A tryptophan on one of its helices, accompanied by a tyrosine from another, gave this site its aromatic character. The target was a HigA family addiction module antidote protein from Pseudomonadota, possibly a single domain of it, and the binder was a nanobody. All structures were computed, and each change in binding reflects how a prediction model rated that variant's interface, with nothing measured.

Target sequence: MHMHNPAHPGEILKDWLDDLDQTIAGFADRIDVSRTTMSKIINGHSRVTADVDLRLAAALGTTEGYWLRIQTQRDLWEAKQQARPNIQRLALAA

Starting nanobody: QVQLQESGGGLVQAGGSLRLSCAASGSISDLATVGWYRQAPGKQREFVAISGLIGTFAAGSVKGRFTISRDNAKNTVYLQMNSLEPEDTAVYYCNVDDDYDLYWGQGTQVTVSA

Structure prediction before any mutation:
């Protein structure tokens, strides 16, 4: 199912940290990620990498890949909001 | 493939309560990340509540009013919604992440009248 206007993973993470009474800096320190990197992810200026997803899974108990899968849905939706070139499907020889 | 079906939505007056259910067509792993999201017309889909290994979390706008729970024996996820406000009006979607895929339900409409 394709989701319309999906949530951004950074926004979800910020909501979680607020619910946990965690600062961005304090949480970044806890998972050994730079405070700058964490801030950029939360504000949408950097992507969640696989390394960060695994650190989040360890700290928050999410399934491994959860943040990446949320991010993928948002990324595809955003790309579909732009004009897309007409690309022909490859033909396979029988 | 897991299929998810939400139910329990409807029209309710402000201050009222509803309990949403999300039935899965197959087993939900004890380790799965399960959650509820909502989307009002013309708005971004937003996080409502999530249940994972270390406990449950809720968005600030619903904290203290909404509670996620799960019954793995029934393959069902619940959202108990109390003290409903008109701003809670939206289509509510459940999801399940099982390390392979993130599954979403079809949604159930919740409408809160003043």
């Amino acid at each position: 199912m394709h989701m319309h206007n999906p949530a951004h993973p950074g926004e979800i993470l910020k909501d979680w940290l607020d619910d946990l009474d965690q600062t961005i800096a304090g949480f970044a320190d806890r998972i050994d990620v730079s405070r700058t990197t964490m801030s950029k992810i939360i504000n949408g200026h950097s992507r969640v990498t696989a390394d960060v997803d695994l650190r989040l899974a360890a700290a928050l108990g999410t399934t491994e890949g959860y943040w990446l899968r949320i991010q993928t849905q948002r990324d595809l939706w955003e790309a579909k909001q732009q004009a897309r070139p007409n690309i022909q499907r490859l033909a396979l020889a029988a | 493939q897991v299929q998810l079906q939400e139910s329990g939505g409807g029209l309710v007056q402000a201050g009222g309560s509803l309990r949403l259910s999300c039935a899965a067509s197959g087993s939900i792993s004890d380790l799965a990340t399960v959650g509820w999201y909502r989307q009002a017309p013309g708005k971004q889909r937003e996080f409502v509540a999530i249940s994972g290994l270390i406990g449950t979390f809720a968005a600030g706008s619903v904290k203290g009013r909404f509670t996620i729970s799960r019954d793995n024996a029934k393959n069902t996820v619940y959202l108990q919604m109390n003290s409903l406000e008109p701003e809670d009006t939206a289509v509510y979607y459940c999801n399940v992440d099982d390390d392979y895929d993130l599954y979403w339900g079809q949604g159930t409409q919740v409408t809160v009248s003043a």

Residues are numbered sequentially along each chain, without an antibody numbering scheme. Each variant made one substitution in the baseline, the best design up to that point.

## Variant 1: Thr56Lys

Thr56Lys, in CDR2, made the modelled interface deteriorate sharply. The threonine had only grazed the target's Asp19, and although lysine might seem a natural partner for that acid, the variant had no reliable docked structure. So slight an original contact did not explain the loss.

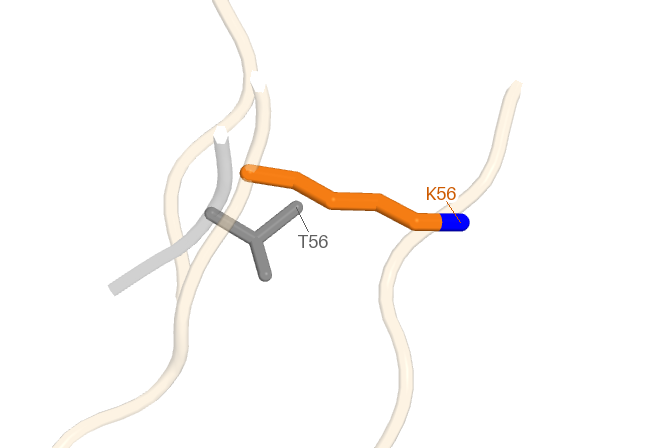
Thr56Lys in the close-up colours of gray for the old side chain, orange for the new and blue for the target, which here has no residue near enough to draw. Throughout, dashed lines are the polar contacts of just the one model drawn; the text counts only contacts that most of the models share.

## Variant 2: Ile54Pro

With Ile54Pro, also in CDR2, the modelled interface deteriorated. Isoleucine had rested on the target's Leu60, whereas proline lay against Gly61. The binder's Leu53 lost its packing and backbone hydrogen bond with Gly61, and its Ala58 lost a hydrogen bond to the target's Asp19. Proline's rigid ring probably distorted the loop.

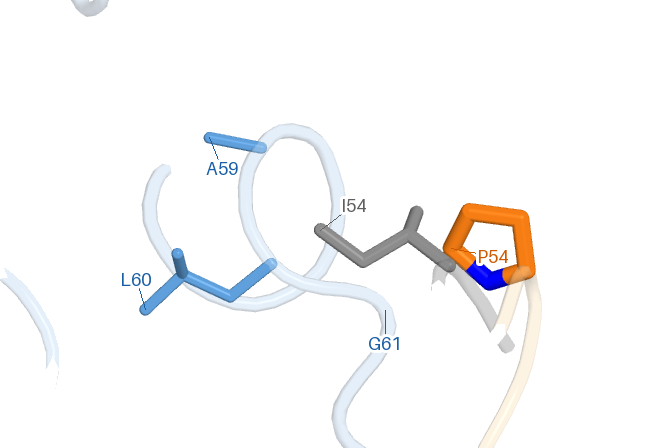
Ile54Pro beside the target's Ala59, Leu60 and Gly61.

## Variant 3: Ile50Trp

The modelled interface also deteriorated with Ile50Trp. This CDR2 isoleucine had touched both target aromatics, Trp16 and Tyr66; tryptophan kept Trp16 but traded Tyr66 for Thr62. Hydrogen bonds from the binder's Gln44 and Leu53 disappeared too, suggesting that the bulky ring shifted the whole fit.

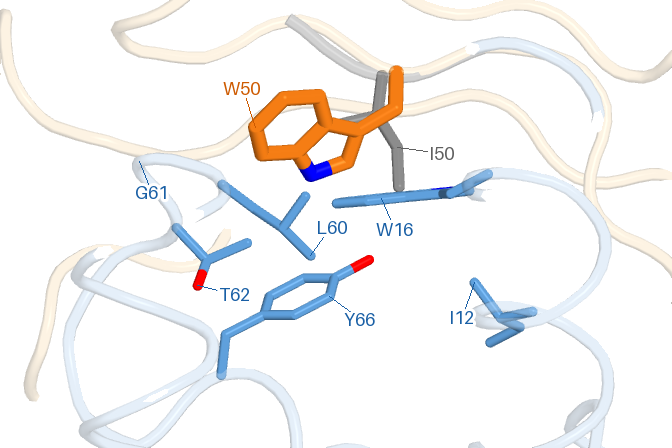
Ile50Trp among target residues including Trp16, Thr62 and Tyr66.

## Variant 4: Leu102Met

Leu102Met, in CDR3, improved the modelled interface. Leucine had packed against the target's Arg69 and Ile70, and the longer, more flexible methionine plausibly fitted better by reaching Tyr66 as well. The binder's Asp98 gained a backbone hydrogen bond to Arg69, while its Asp99 drew back from the target's Thr63 and Glu64. Met102 entered the baseline.

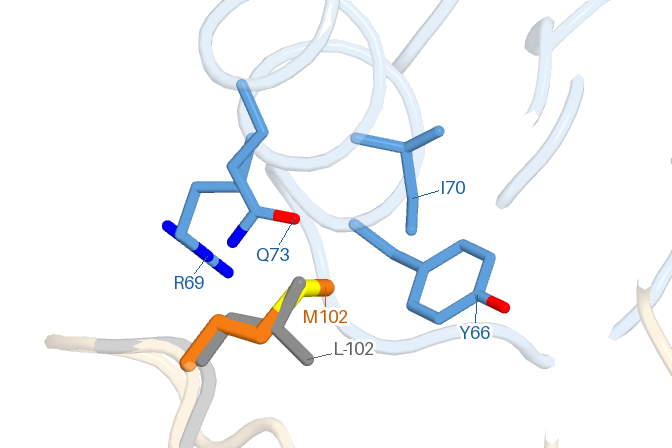
Leu102Met with the target's Tyr66, Arg69, Ile70 and Gln73.

## Variant 5: Ile54Val

Ile54Val left the modelled interface essentially unchanged. Valine, one carbon smaller, still packed on the target's Leu60. Unlike proline, it apparently preserved both the greasy contact and the loop's shape. The baseline kept isoleucine.

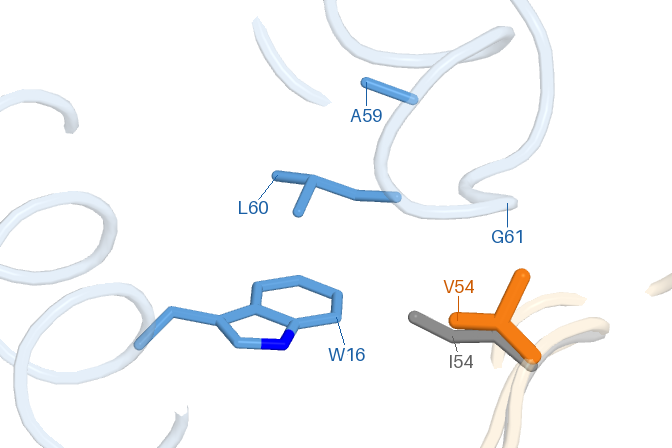
Ile54Val near the target's Trp16, Ala59, Leu60 and Gly61.

## Variant 6: Asp97Trp

A severe deterioration of the modelled interface followed Asp97Trp in CDR3. The aspartate had hydrogen-bonded to the target's Thr63, lain against Tyr66 and formed a salt bridge with Arg69. With tryptophan, the nanobody could not be placed with confidence. Lost charge, added bulk or both could have been responsible.

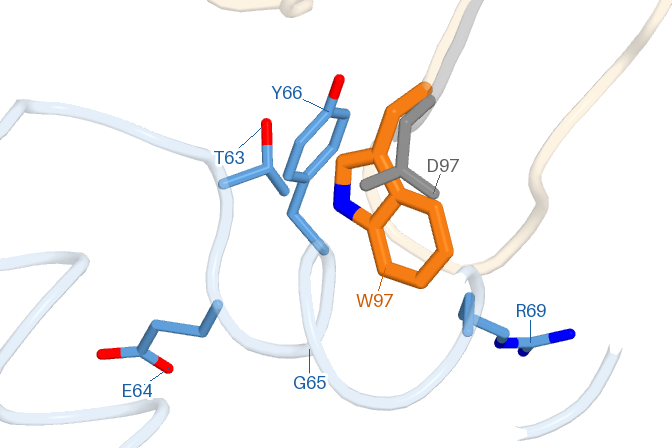
Asp97Trp facing target residues including Thr63, Tyr66 and Arg69.

## Variant 7: Ala32Asn

The modelled interface held steady with Ala32Asn in CDR1. Both side chains merely brushed the target's Thr63, so the amide found little to do. A new backbone hydrogen bond from the binder's Asp99 to the target's Arg69 brought no clear benefit, and alanine stayed.

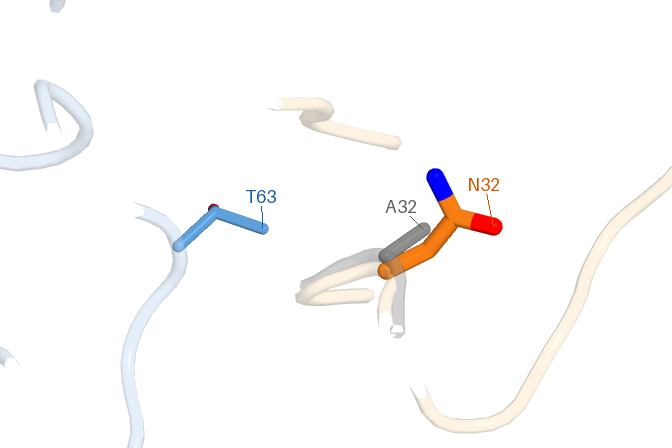
Ala32Asn next to the target's Thr63.

## Variant 8: Leu53Met

Leu53Met, in CDR2, made no appreciable difference to the modelled interface. Methionine retained leucine's packing and backbone hydrogen bond with the target's Gly61. Such a bond needs no particular side chain, which may explain the tolerance. Leucine was retained.

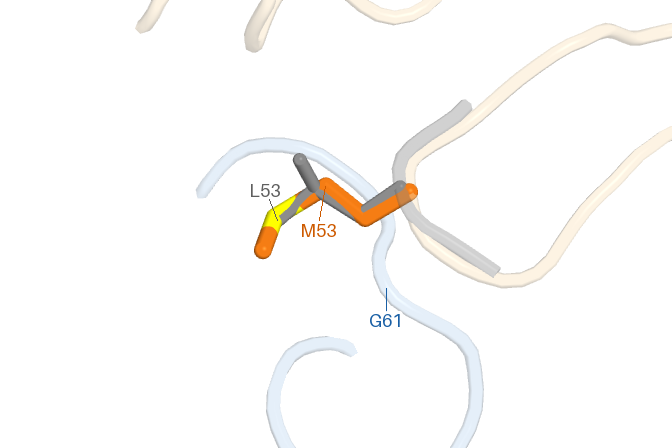
Leu53Met alongside the target's Gly61.

## Variant 9: Met102Asp

Met102Asp caused the modelled interface to deteriorate greatly. Methionine had covered the target's Tyr66, Arg69 and Ile70, but aspartate yielded no dependable complex. Despite the nearby arginine, a short, charged side chain was probably a poor replacement on this largely nonpolar patch.

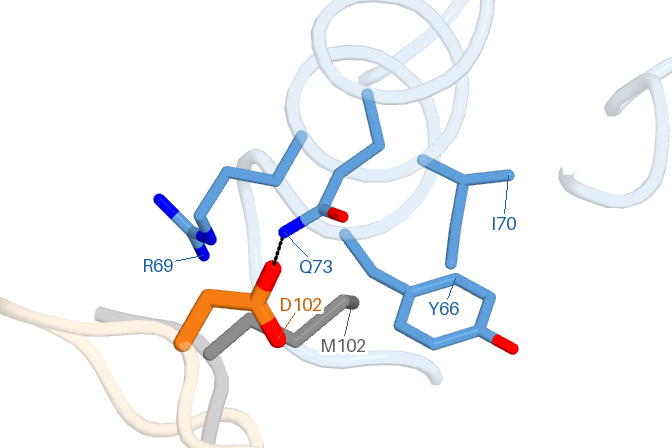
Met102Asp with the target's Tyr66, Arg69, Ile70 and Gln73.

## Variant 10: Met102Glu

Under Met102Glu, the modelled interface again deteriorated steeply. No trustworthy binding arrangement emerged, although glutamate comes closer to methionine in length. The two acids together suggested that the problem was burying a negative charge against the target's Tyr66 and Ile70, rather than reach alone.

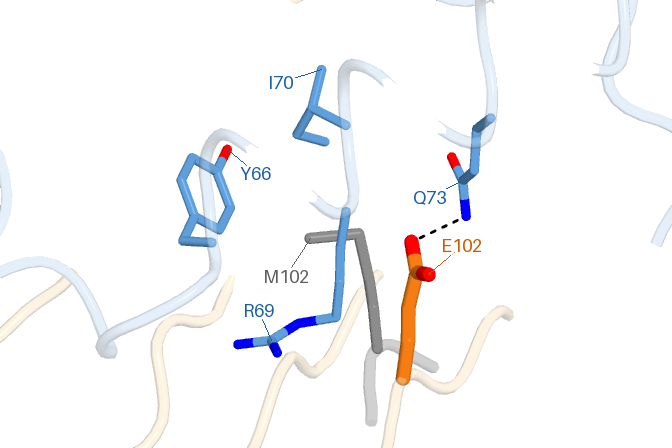
Met102Glu with the target's Tyr66, Arg69, Ile70 and Gln73.

## Variant 11: Thr33Asp

Thr33Asp, in CDR1, neither improved nor worsened the modelled interface noticeably. Like threonine, aspartate hydrogen-bonded to the side chain and backbone of the target's Thr63 and packed on Tyr66. It added contact with Thr62, while the binder's Leu53 lost its backbone bond to the target's Gly61, perhaps cancelling any gain. Threonine remained.

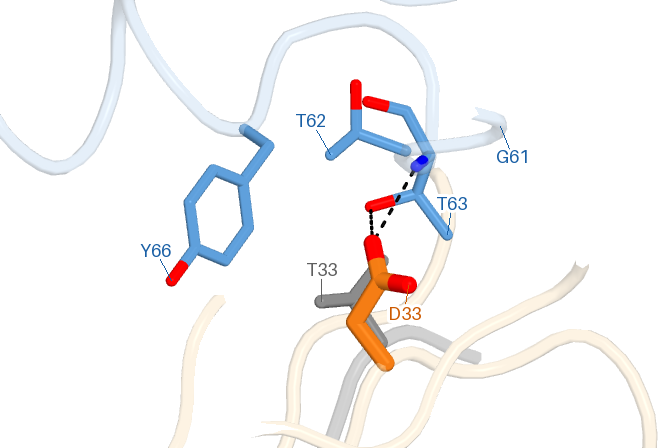
Thr33Asp near the target's Gly61, Thr62, Thr63 and Tyr66.

## Variant 12: Asp99Gly

The modelled interface improved with Asp99Gly in CDR3. Both residues only skimmed the target's Thr63, Glu64 and Arg69, and the binder's Asp98 actually lost its backbone bond to Arg69, so the contacts did not account for the gain. Removing an acid near Glu64, or letting the loop relax, may have helped. Gly99 was carried forward.

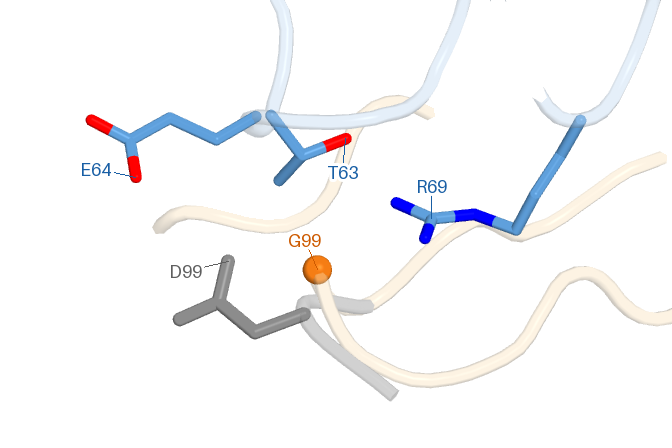
Asp99Gly near the target's Thr63, Glu64 and Arg69.

## Variant 13: Gly52Thr

Gly52Thr, in CDR2, brought an improvement in the modelled interface. Glycine had scarcely reached the target's Gly61. Threonine packed against Trp16, Gly61 and Thr62 and hydrogen-bonded to the backbone of Leu60, apparently filling a vacant space with a side chain that offered both a methyl and a hydroxyl. Thr52 joined the baseline.

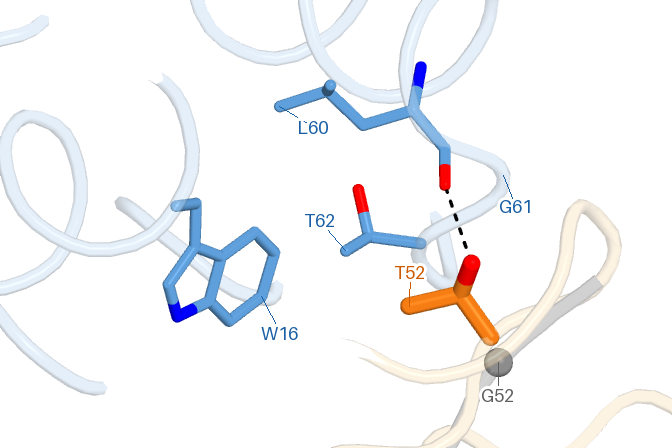
Gly52Thr among the target's Trp16, Leu60, Gly61 and Thr62.

## Variant 14: Thr52Ala

Thr52Ala made the modelled interface deteriorate. Alanine still touched the target's Trp16 and Thr62 but gave up the Gly61 contact and the hydrogen bond to Leu60. This supported a role for threonine's fuller, polar side chain, without separating its size from its hydrogen bonding. The baseline kept threonine.

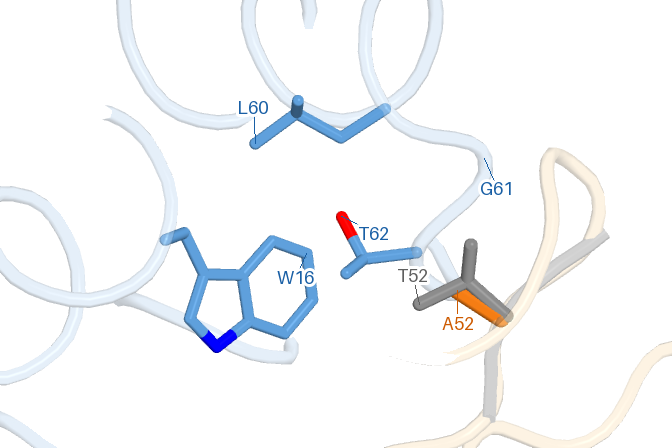
Thr52Ala among the target's Trp16, Leu60, Gly61 and Thr62.

## Variant 15: Thr33Ser

With Thr33Ser, the modelled interface stayed much as it was. Serine preserved both hydrogen bonds to the target's Thr63 and the contact with Tyr66, so threonine's methyl seemed dispensable. The binder's Lys63 gained a hydrogen bond to the backbone of the target's Asp19, to no evident advantage, and the substitution was not adopted.

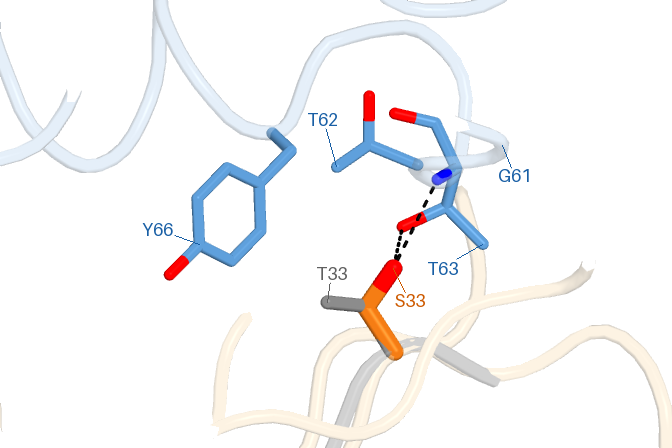
Thr33Ser near the target's Gly61, Thr62, Thr63 and Tyr66.

## Variant 16: Leu53Glu

Leu53Glu had little effect on the modelled interface. Even a charged side chain kept the packing and backbone hydrogen bond with the target's Gly61, consistent with a position that worked mainly through its main chain. Leucine stayed.

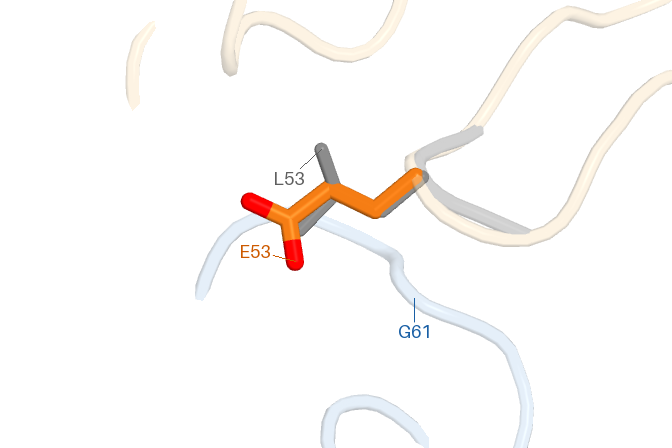
Leu53Glu alongside the target's Gly61.

## What the predictions favor

The best design combined Leu102Met, Asp99Gly and Gly52Thr. Its modelled interface was greatly improved over the start and was predicted with confidence.

Final nanobody: QVQLQESGGGLVQAGGSLRLSCAASGSISDLATVGWYRQAPGKQREFVAISTLIGTFAAGSVKGRFTISRDNAKNTVYLQMNSLEPEDTAVYYCNVDDGYDMYWGQGTQVTVSA

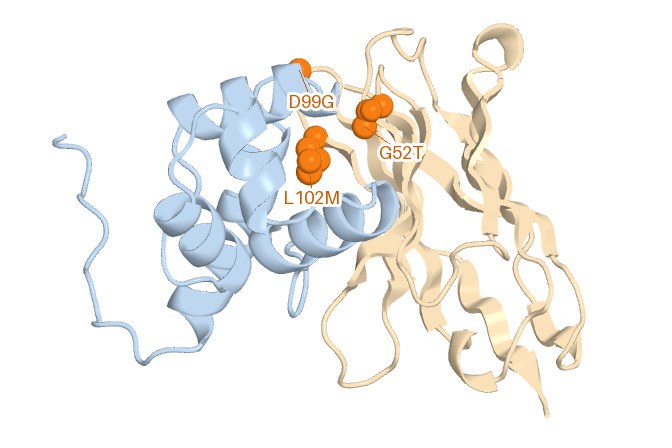
The final complex, with the target in pale blue, the binder in pale orange and the side chains that differ from the start as orange spheres.

The predictions favored nonpolar cover for the target's aromatics: a compact isoleucine at binder position 50 between Trp16 and Tyr66, and methionine at 102 across Tyr66, Arg69 and Ile70. Along the target's Leu60 to Thr63 stretch, they favored threonine at binder position 52, isoleucine or valine at 54, and a small hydrogen-bonding side chain at 33. The binder's Asp97 linked the target's Thr63 and Arg69, and glycine was preferred to aspartate at 99. Binder positions 32 and 53 tolerated the substitutions tried.

The binder's Tyr37, Phe47 and Phe57 covered the target's Ile12, Trp16 and Leu20, while its Gln39, Gln44, Arg45 and Trp104 held the target's N-terminal segment, and its Lys63 paired with the target's Asp19. These residues were never varied, so their importance was inferred from contacts alone.

The predictions argued against acids at binder position 102, tryptophan at 50 or 97, proline at 54 and lysine at 56. A nearby opposite charge on the target was not enough to make a charged substitution favorable.